The target is cytochrome c oxidase assembly factor 6 from Sordariomycetes.

Target sequence: MALLGLFKSEDEKRADELRQGTAVPKRAERQRCWDSRDKYFACLDKAGIIDALKDDKAAAKACKSESNEFEQNCAAQWVTHFKKYRLANYQKEQRLKALEAQGAVKMDSQVNFK

Starting nanobody, numbered sequentially: AVQLQASGGGFVQPGGSLRLSCAASGFTLSILGMGWFRQAPGKEREFVSYILILVPYTYYEDSVKGRFTISRDNSKNTVYLQMNSLRAEDTATYYCAATRSPNYLFEPDEYDYWGQGTQVTVSS

Computed backbone of the complex, before any changes:
């Protein structure tokens, strides 16, 4: 009988530490988090999902694989932070588009996640 | 532009406490993260602590975890570093820094704004 799950590899231990936020991530680990975030957000864009926290069931259905990778590579509170920031940035863009349609302002450069 | 003013440094015996303040002024509404770095003579500037603005999530360098606490006063645009159980190796110039990036950042070259340093000296 195999005693599966009793021993974690060093990679699994590190991944747990990163997800729990108990270790300061190195630059390469942060890059993997950001890459997986961007893939997940691209999937949400295709699915037309704006607020991934409010519409979490729809997001999990439409983007299951991308959501799992994102949550594996980022600390949990950062996952929440990025979803909140994406919504806030969307709302800002909608207000700027409304002003531009009135001829009041030229649209400014957006803040990039990277 | 954003101006950061760090204060609260001083001379303290081992085991003592200090509270650093970093007051932000100017165009502060776009600040998404703030942190503390320190630099001892002959060493590189190193990460100490970080706080997110949108969600009050915090990070600490391992050697200060449990001894230092970063916190924020939303009403004053001020971040604090409460330093307890100070040791000789905590002696350094402490710098506060801020960023407009929504990403989590732990290296000096990743921050947009820097304050002047405040000296912390821990001596027996």
């Amino acid at each position: 009988m195999a005693l599966l799950g009793l021993f974690k590899s060093e990679d699994e231990k590190r991944a747990d530490e990163l997800r729990q936020g108990t270790a300061v991530p190195k630059r390469a680990e942060r890059q993997r988090c950001w890459d997986s975030r961007d893939k997940y957000f691209a999937c949400l864009d295709k699915a037309g999902i704006i607020d991934a926290l409010k519409d979490d069931k729809a997001a999990a259905k439409a983007c299951k694989s991308e959501s799992n990778e994102f949550e594996q590579n980022c600390a949990a509170q950062w996952v929440t932070h990025f979803k909140k920031y994406r919504l806030a940035n969307y709302q800002k863009e909608q207000r700027l588009k409304a002003l531009e349609a009135q001829g009041a302002v030229k649209m400014d450069s957006q803040v990039n996640f990277k | 532009a954003v101006q950061l003013q760090a204060s609260g440094g001083g001379f303290v015996q081992p085991g003592g406490s200090l509270r650093l303040s970093c007051a932000a002024s100017g165009f502060t509404l776009s600040i998404l993260g703030m942190g503390w770095f320190r630099q001892a003579p002959g060493k590189e500037r190193e990460f100490v602590s970080y706080i997110l603005i949108l969600v009050p999530y915090t990070y600490y360098e391992d050697s200060v975890k449990g001894r230092f606490t970063i916190s924020r006063d939303n009403s004053k645009n001020t971040v604090y570093l409460q330093m307890n159980s100070l040791r000789a190796e905590d002696t350094a110039t402490y710098y506060c820094a801020a960023t407009r990036s929504p990403n989590y950042l732990f290296e000096p070259d990743e921050y947009d704004y820097w304050g002047q340093g405040t000296q912390v000296t821990v001596s027996s």

All structures and binding effects described here are computed predictions, not experimental measurements.

## Trial 1

The L29->F and Y104->P mutations together seem to help predicted binding, and both enter the working design. In CDR1, F29 reaches target V111, whereas leucine has no stable partner. In CDR3, Y104 lies against target P25, R30, C33 and W78, while the compact proline sits against the rings of target W78 and F82. The binder also shifts, and neither mutation can be credited alone.

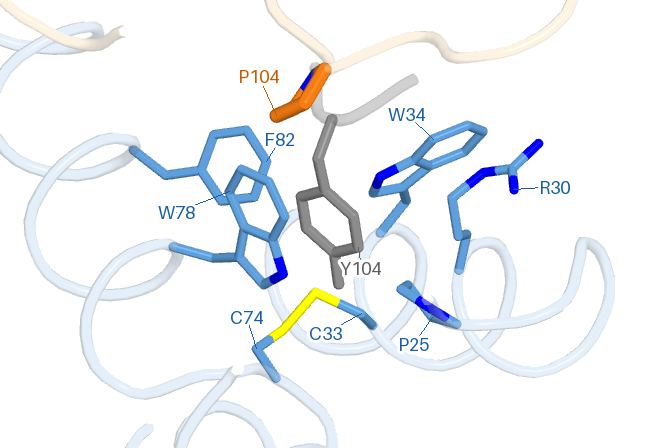
Y104->P near target P25, R30, W78 and F82, with the old side chain gray, the new one orange and target residues blue. Throughout, dashed lines are the polar contacts of just the one model drawn; the text follows the consensus of the predictions, so the two can differ.

## Trial 2

Predicted binding with N103->W and E110->I worsens sharply. In the working design, N103 hydrogen-bonds to target R37 and E110 forms a salt bridge with target R30. The variant cannot be placed reliably, plausibly because hydrophobic side chains deprive both arginines of polar CDR3 partners.

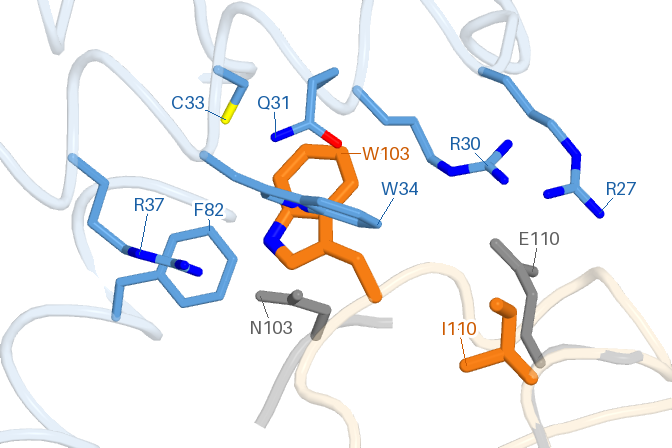
N103->W and E110->I, overlaid on the earlier pose, near target R27, R30, W34 and R37.

## Trial 3

The modelled grip of the D109->G variant on the target loosens. Glycine gives up the salt bridge from CDR3 to target R27, and binder E107 also stops resting against that arginine. The lost charge pair is the likely cause, although added loop flexibility may contribute.

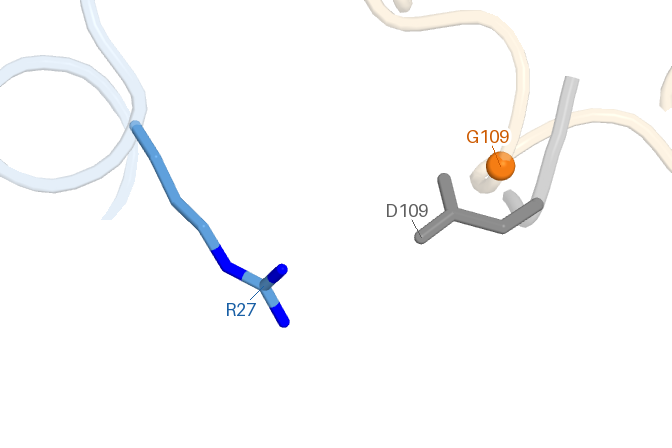
D109->G beside target R27.

## Trial 4

Combining V55->W, D109->E and E110->W seems to hurt predicted binding badly. Beforehand, V55 in CDR2 only grazes target H81, while D109 and E110 pair with target R27 and R30, respectively. No dependable complex emerges afterward, so the added bulk and the missing charge at 110 are only candidate explanations.

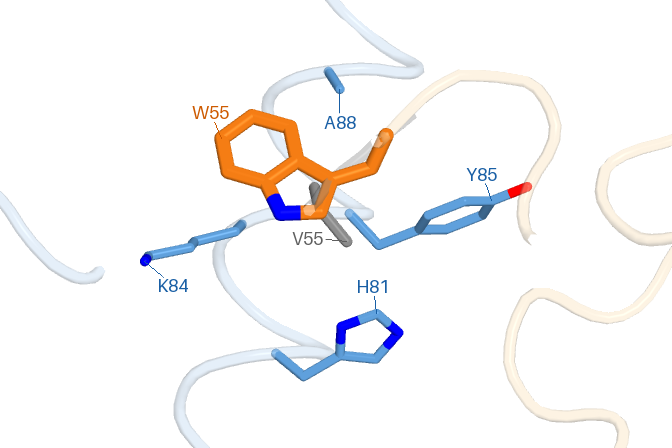
V55->W near target H81, K84, Y85 and A88.

## Trial 5

With I53->L, L54->H and E110->Y, computed binding becomes much worse. In the working design's CDR2, I53 touches target F113, and L54 touches target Y85 and K114. The variant's placement is uncertain. It again lacks the acid that pairs with target R30, but altering these hydrophobic CDR2 contacts may matter too.

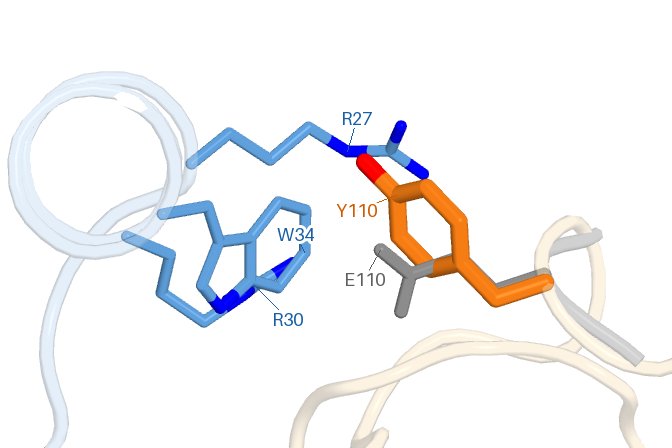
E110->Y, overlaid on the earlier pose, near target R27, R30 and W34.

## Trial 6

The predicted grip of the Y57->F variant tightens greatly, and the mutation is kept. This CDR2 ring loses only its hydroxyl, staying against target Q77 and W78 while leaving H81. As the binder resettles, its F47 meets target V24, its Y59 hydrogen-bonds to target W78, and its K65 bonds to the backbone of target T22. Removing the hydroxyl may let the surrounding surface fit better.

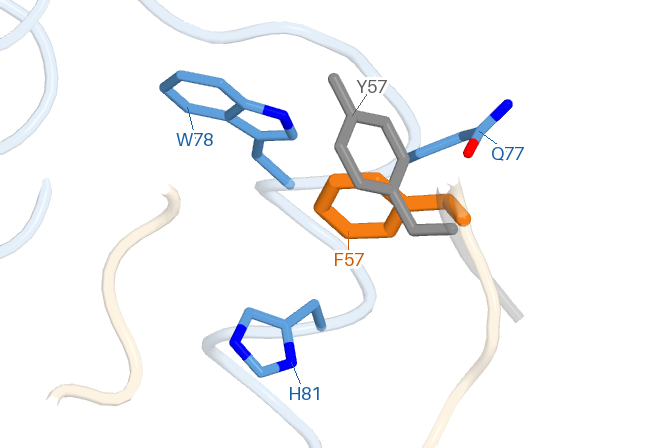
Y57->F near target Q77, W78 and H81, with the old binder overlaid on the new pose.

## Trial 7

The N103->H and F106->R pair appears very harmful to modelled binding. It replaces the asparagine that contacts target W34 and R37, along with the ring that covers target V24, P25, R30 and W78. No reliable pose results. An arginine near target R30 could be repelled, but its effect cannot be separated from that of the histidine.

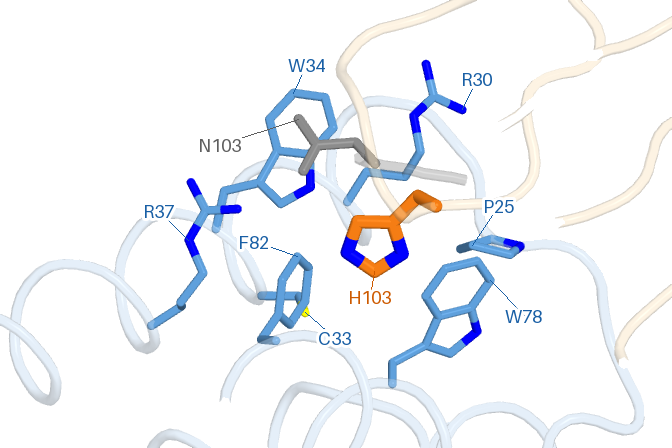
N103->H near target W34, R37 and F82.

## Trial 8

Binding with Y59->F and L105->R is predicted to worsen greatly. Y59 in CDR2 spans target G21, A23, V24 and W78 and hydrogen-bonds to W78, whereas phenylalanine, in a shifted pose, keeps only nonpolar contact with W78. This hydroxyl therefore looks useful. Neither residue at binder position 105 has a stable partner, though extra positive charge may be unwelcome near the target's arginines.

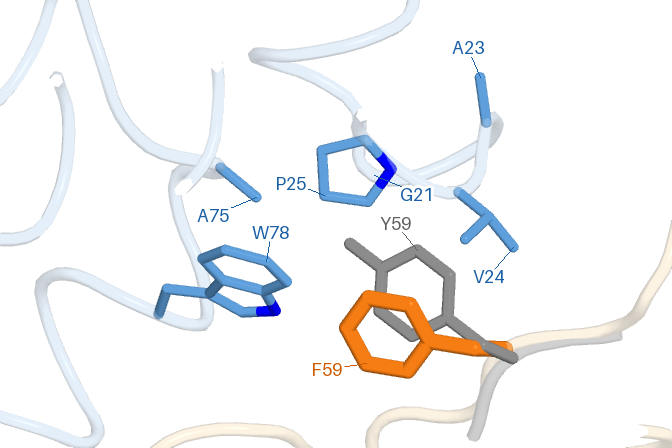
Y59->F near target G21, A23, V24 and W78.

## Trial 9

The computed grip of the variant carrying L32->W, P104->L and E110->W loosens markedly. W32 in CDR1 keeps target Y85 and adds A88, while L104 trades target F82 for P25 and R30. W110 still touches target R27 but cannot make the glutamate's salt bridges to R27 and R30. The new contacts apparently fail to offset the losses.

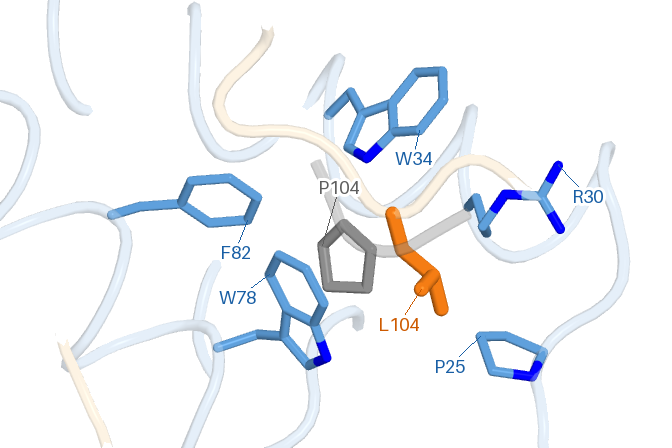
P104->L near target P25, R30, W78 and F82.

## Trial 10

Together, P102->L, L105->V and E107->R seem to hurt predicted binding severely. L102 stays against target Y85 but lacks the proline's backbone hydrogen bond to target H81, and V105 remains unengaged. R107 brings positive charge close to target R27 and R30, making repulsion a plausible contributor as the binder shifts.

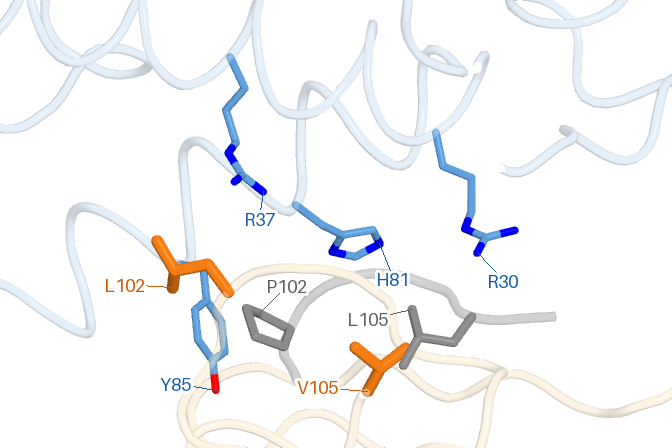
P102->L and L105->V with target R30, R37, H81 and Y85.

## Trial 11

Modelled binding with F106->A worsens steeply. Phenylalanine covers target V24, P25, R30 and W78, whereas alanine merely brushes V24. The pose moves, and binder P104 leaves target F82. This single mutation suggests that position 106 needs enough hydrophobic bulk to seat CDR3.

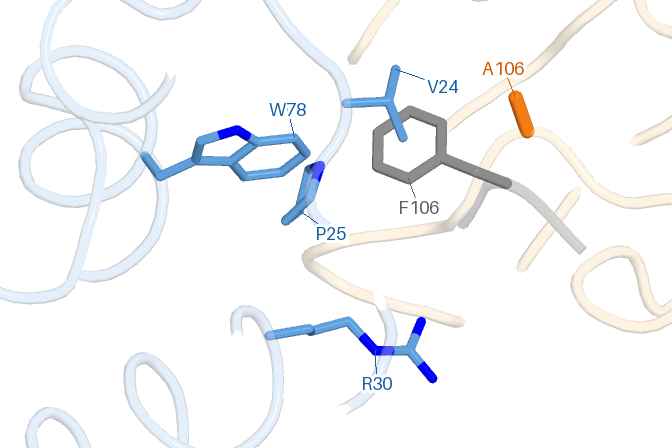
F106->A near target V24, P25, R30 and W78.

## Trial 12

With L52->N, L105->N and F106->L, the predicted grip tightens, and all three join the working design. N52 in CDR2 keeps target H81 and adds Y85. In the shifted pose, binder L54 gains target A88 and N89, and binder V55 gains target Y85, although the bond from binder Y59 to target W78 is lost.

N105 has no lasting contact. L106 retains target P25 and R30, so leucine may supply bulk that alanine lacks. The contribution of each mutation is unresolved.

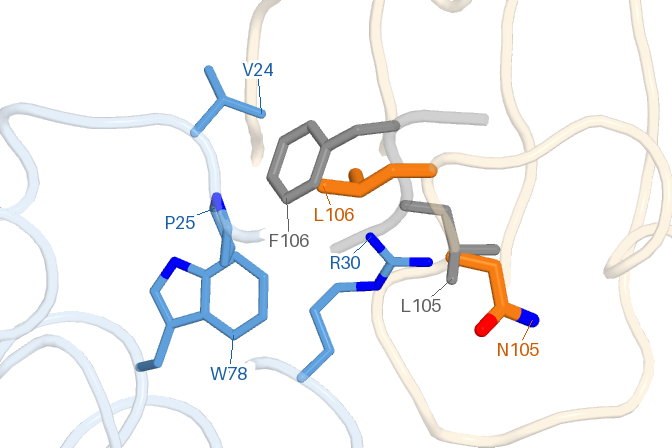
F106->L and L105->N with target V24, P25, R30 and W78.

## Trial 13

The F57->I mutation seems to hurt computed binding greatly. Phenylalanine now lies against target W78 and H81, while isoleucine touches Q77 and W78. The binder moves, and its N52 loses target H81 and Y85. A branched side chain is probably a poor substitute for a flat ring beside these aromatic target residues.

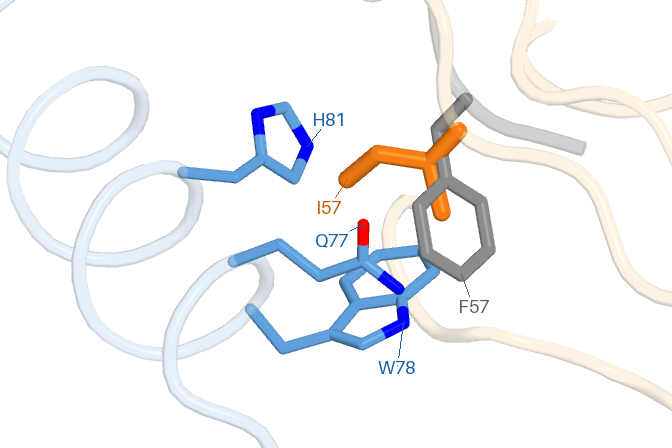
F57->I near target Q77, W78 and H81, with the old binder overlaid on the new pose.

## Trial 14

Predicted binding with F57->M and E110->D worsens substantially. Like isoleucine, methionine keeps target W78 but exchanges H81 for Q77. The shorter acid at 110 pairs with target R27 but no longer reaches R30. Either the missing ring or the reduced reach could be responsible.

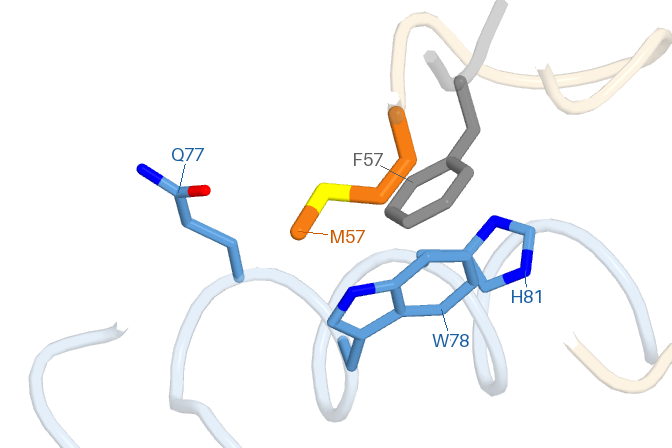
F57->M near target Q77, W78 and H81.

## Trial 15

The modelled grip of the N52->M, L54->W and E107->D variant loosens considerably. M52 keeps target H81 but loses Y85. L54 lies against target Y85, A88 and N89, whereas tryptophan, perhaps too large there, finds no stable contact as the pose changes. New salt bridges from D107 to target R27 and R30 apparently do not compensate.

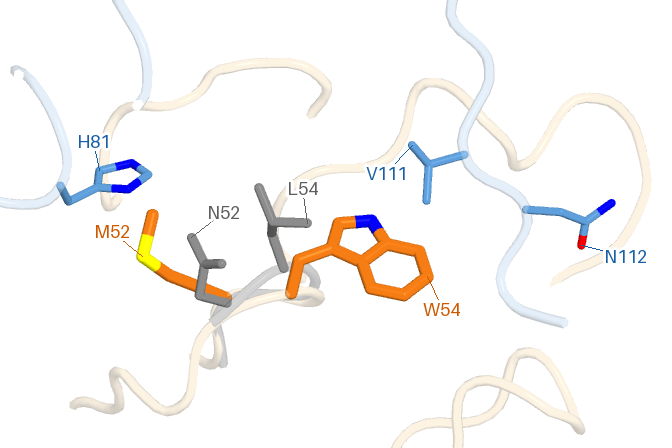
L54->W and N52->M with target H81, V111 and N112, the old binder overlaid on the new pose.

## Trial 16

The F57->Y and D109->E pair appears to weaken predicted binding greatly. Tyrosine keeps target W78 and H81 and adds a hydrogen bond to W78, but binder N52 loses target H81 and Y85. E109 fails to pair with target R27 despite its unchanged charge. Trials 3 and 6 suggest that both mutations may carry a cost.

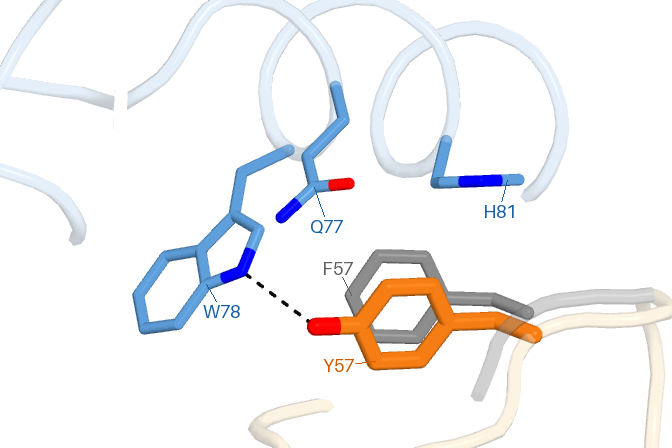
F57->Y near target Q77, W78 and H81.

## Trial 17

Computed binding with T28->P, F29->Y and I53->D holds roughly level, and the working design is unchanged. Proline drops the hydrogen bond from CDR1 to the backbone of target V111, and both P28 and D53 lose target F113. Y29 touches target M107 in place of K92, L96 and K114. The contacts do not explain why these losses cost so little.

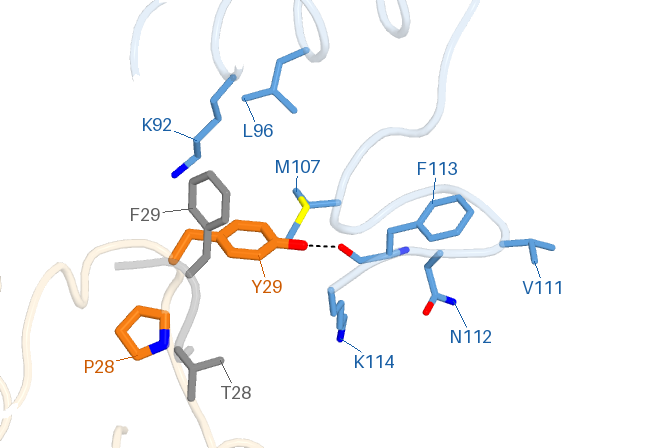
F29->Y and T28->P near target K92, L96, M107, V111 and F113.

## Final design and target preferences

The best design comes from trial 12 and is predicted to bind far better than the start, with a confidently modelled interface. It carries L29->F, L52->N, Y57->F, Y104->P, L105->N and F106->L.

Final sequence: AVQLQASGGGFVQPGGSLRLSCAASGFTFSILGMGWFRQAPGKEREFVSYINILVPFTYYEDSVKGRFTISRDNSKNTVYLQMNSLRAEDTATYYCAATRSPNPNLEPDEYDYWGQGTQVTVSS

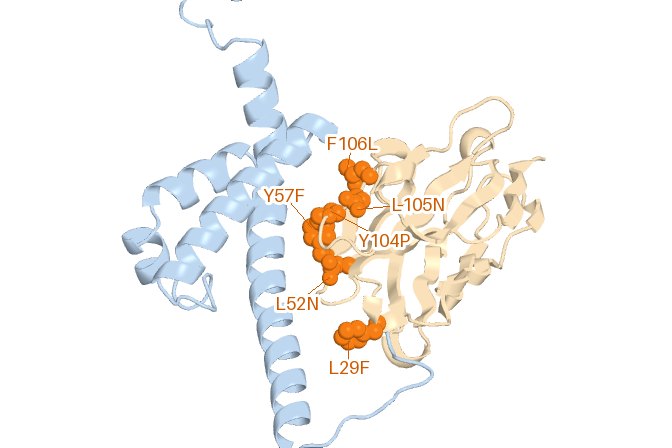
The final complex, with the target pale blue, the binder pale orange and side chains that differ from the start as orange spheres.

The predictions favor a binder that covers the target's aromatic surface at W78, H81, F82 and Y85. The clearest preference is phenylalanine at binder position 57, over both tyrosine and isoleucine. Binder N52, L54, Y59, P102 and P104 complete this surface, although their support comes from combined mutations. Binder position 106 appears to need a sizeable hydrophobic side chain, leucine or phenylalanine, against target P25 and R30.

Toward the target's arginines, the predictions favor polar CDR3 partners: D109 for target R27, E110 for target R27 and R30, and N103 for target R37. They disfavor removing or resizing these acids, adding positive charge nearby, shrinking position 106 to alanine, and placing tryptophan at 54 or 55, though most of these are tested only in combination. Contacts with target V111 to K114 appear more tolerant of change.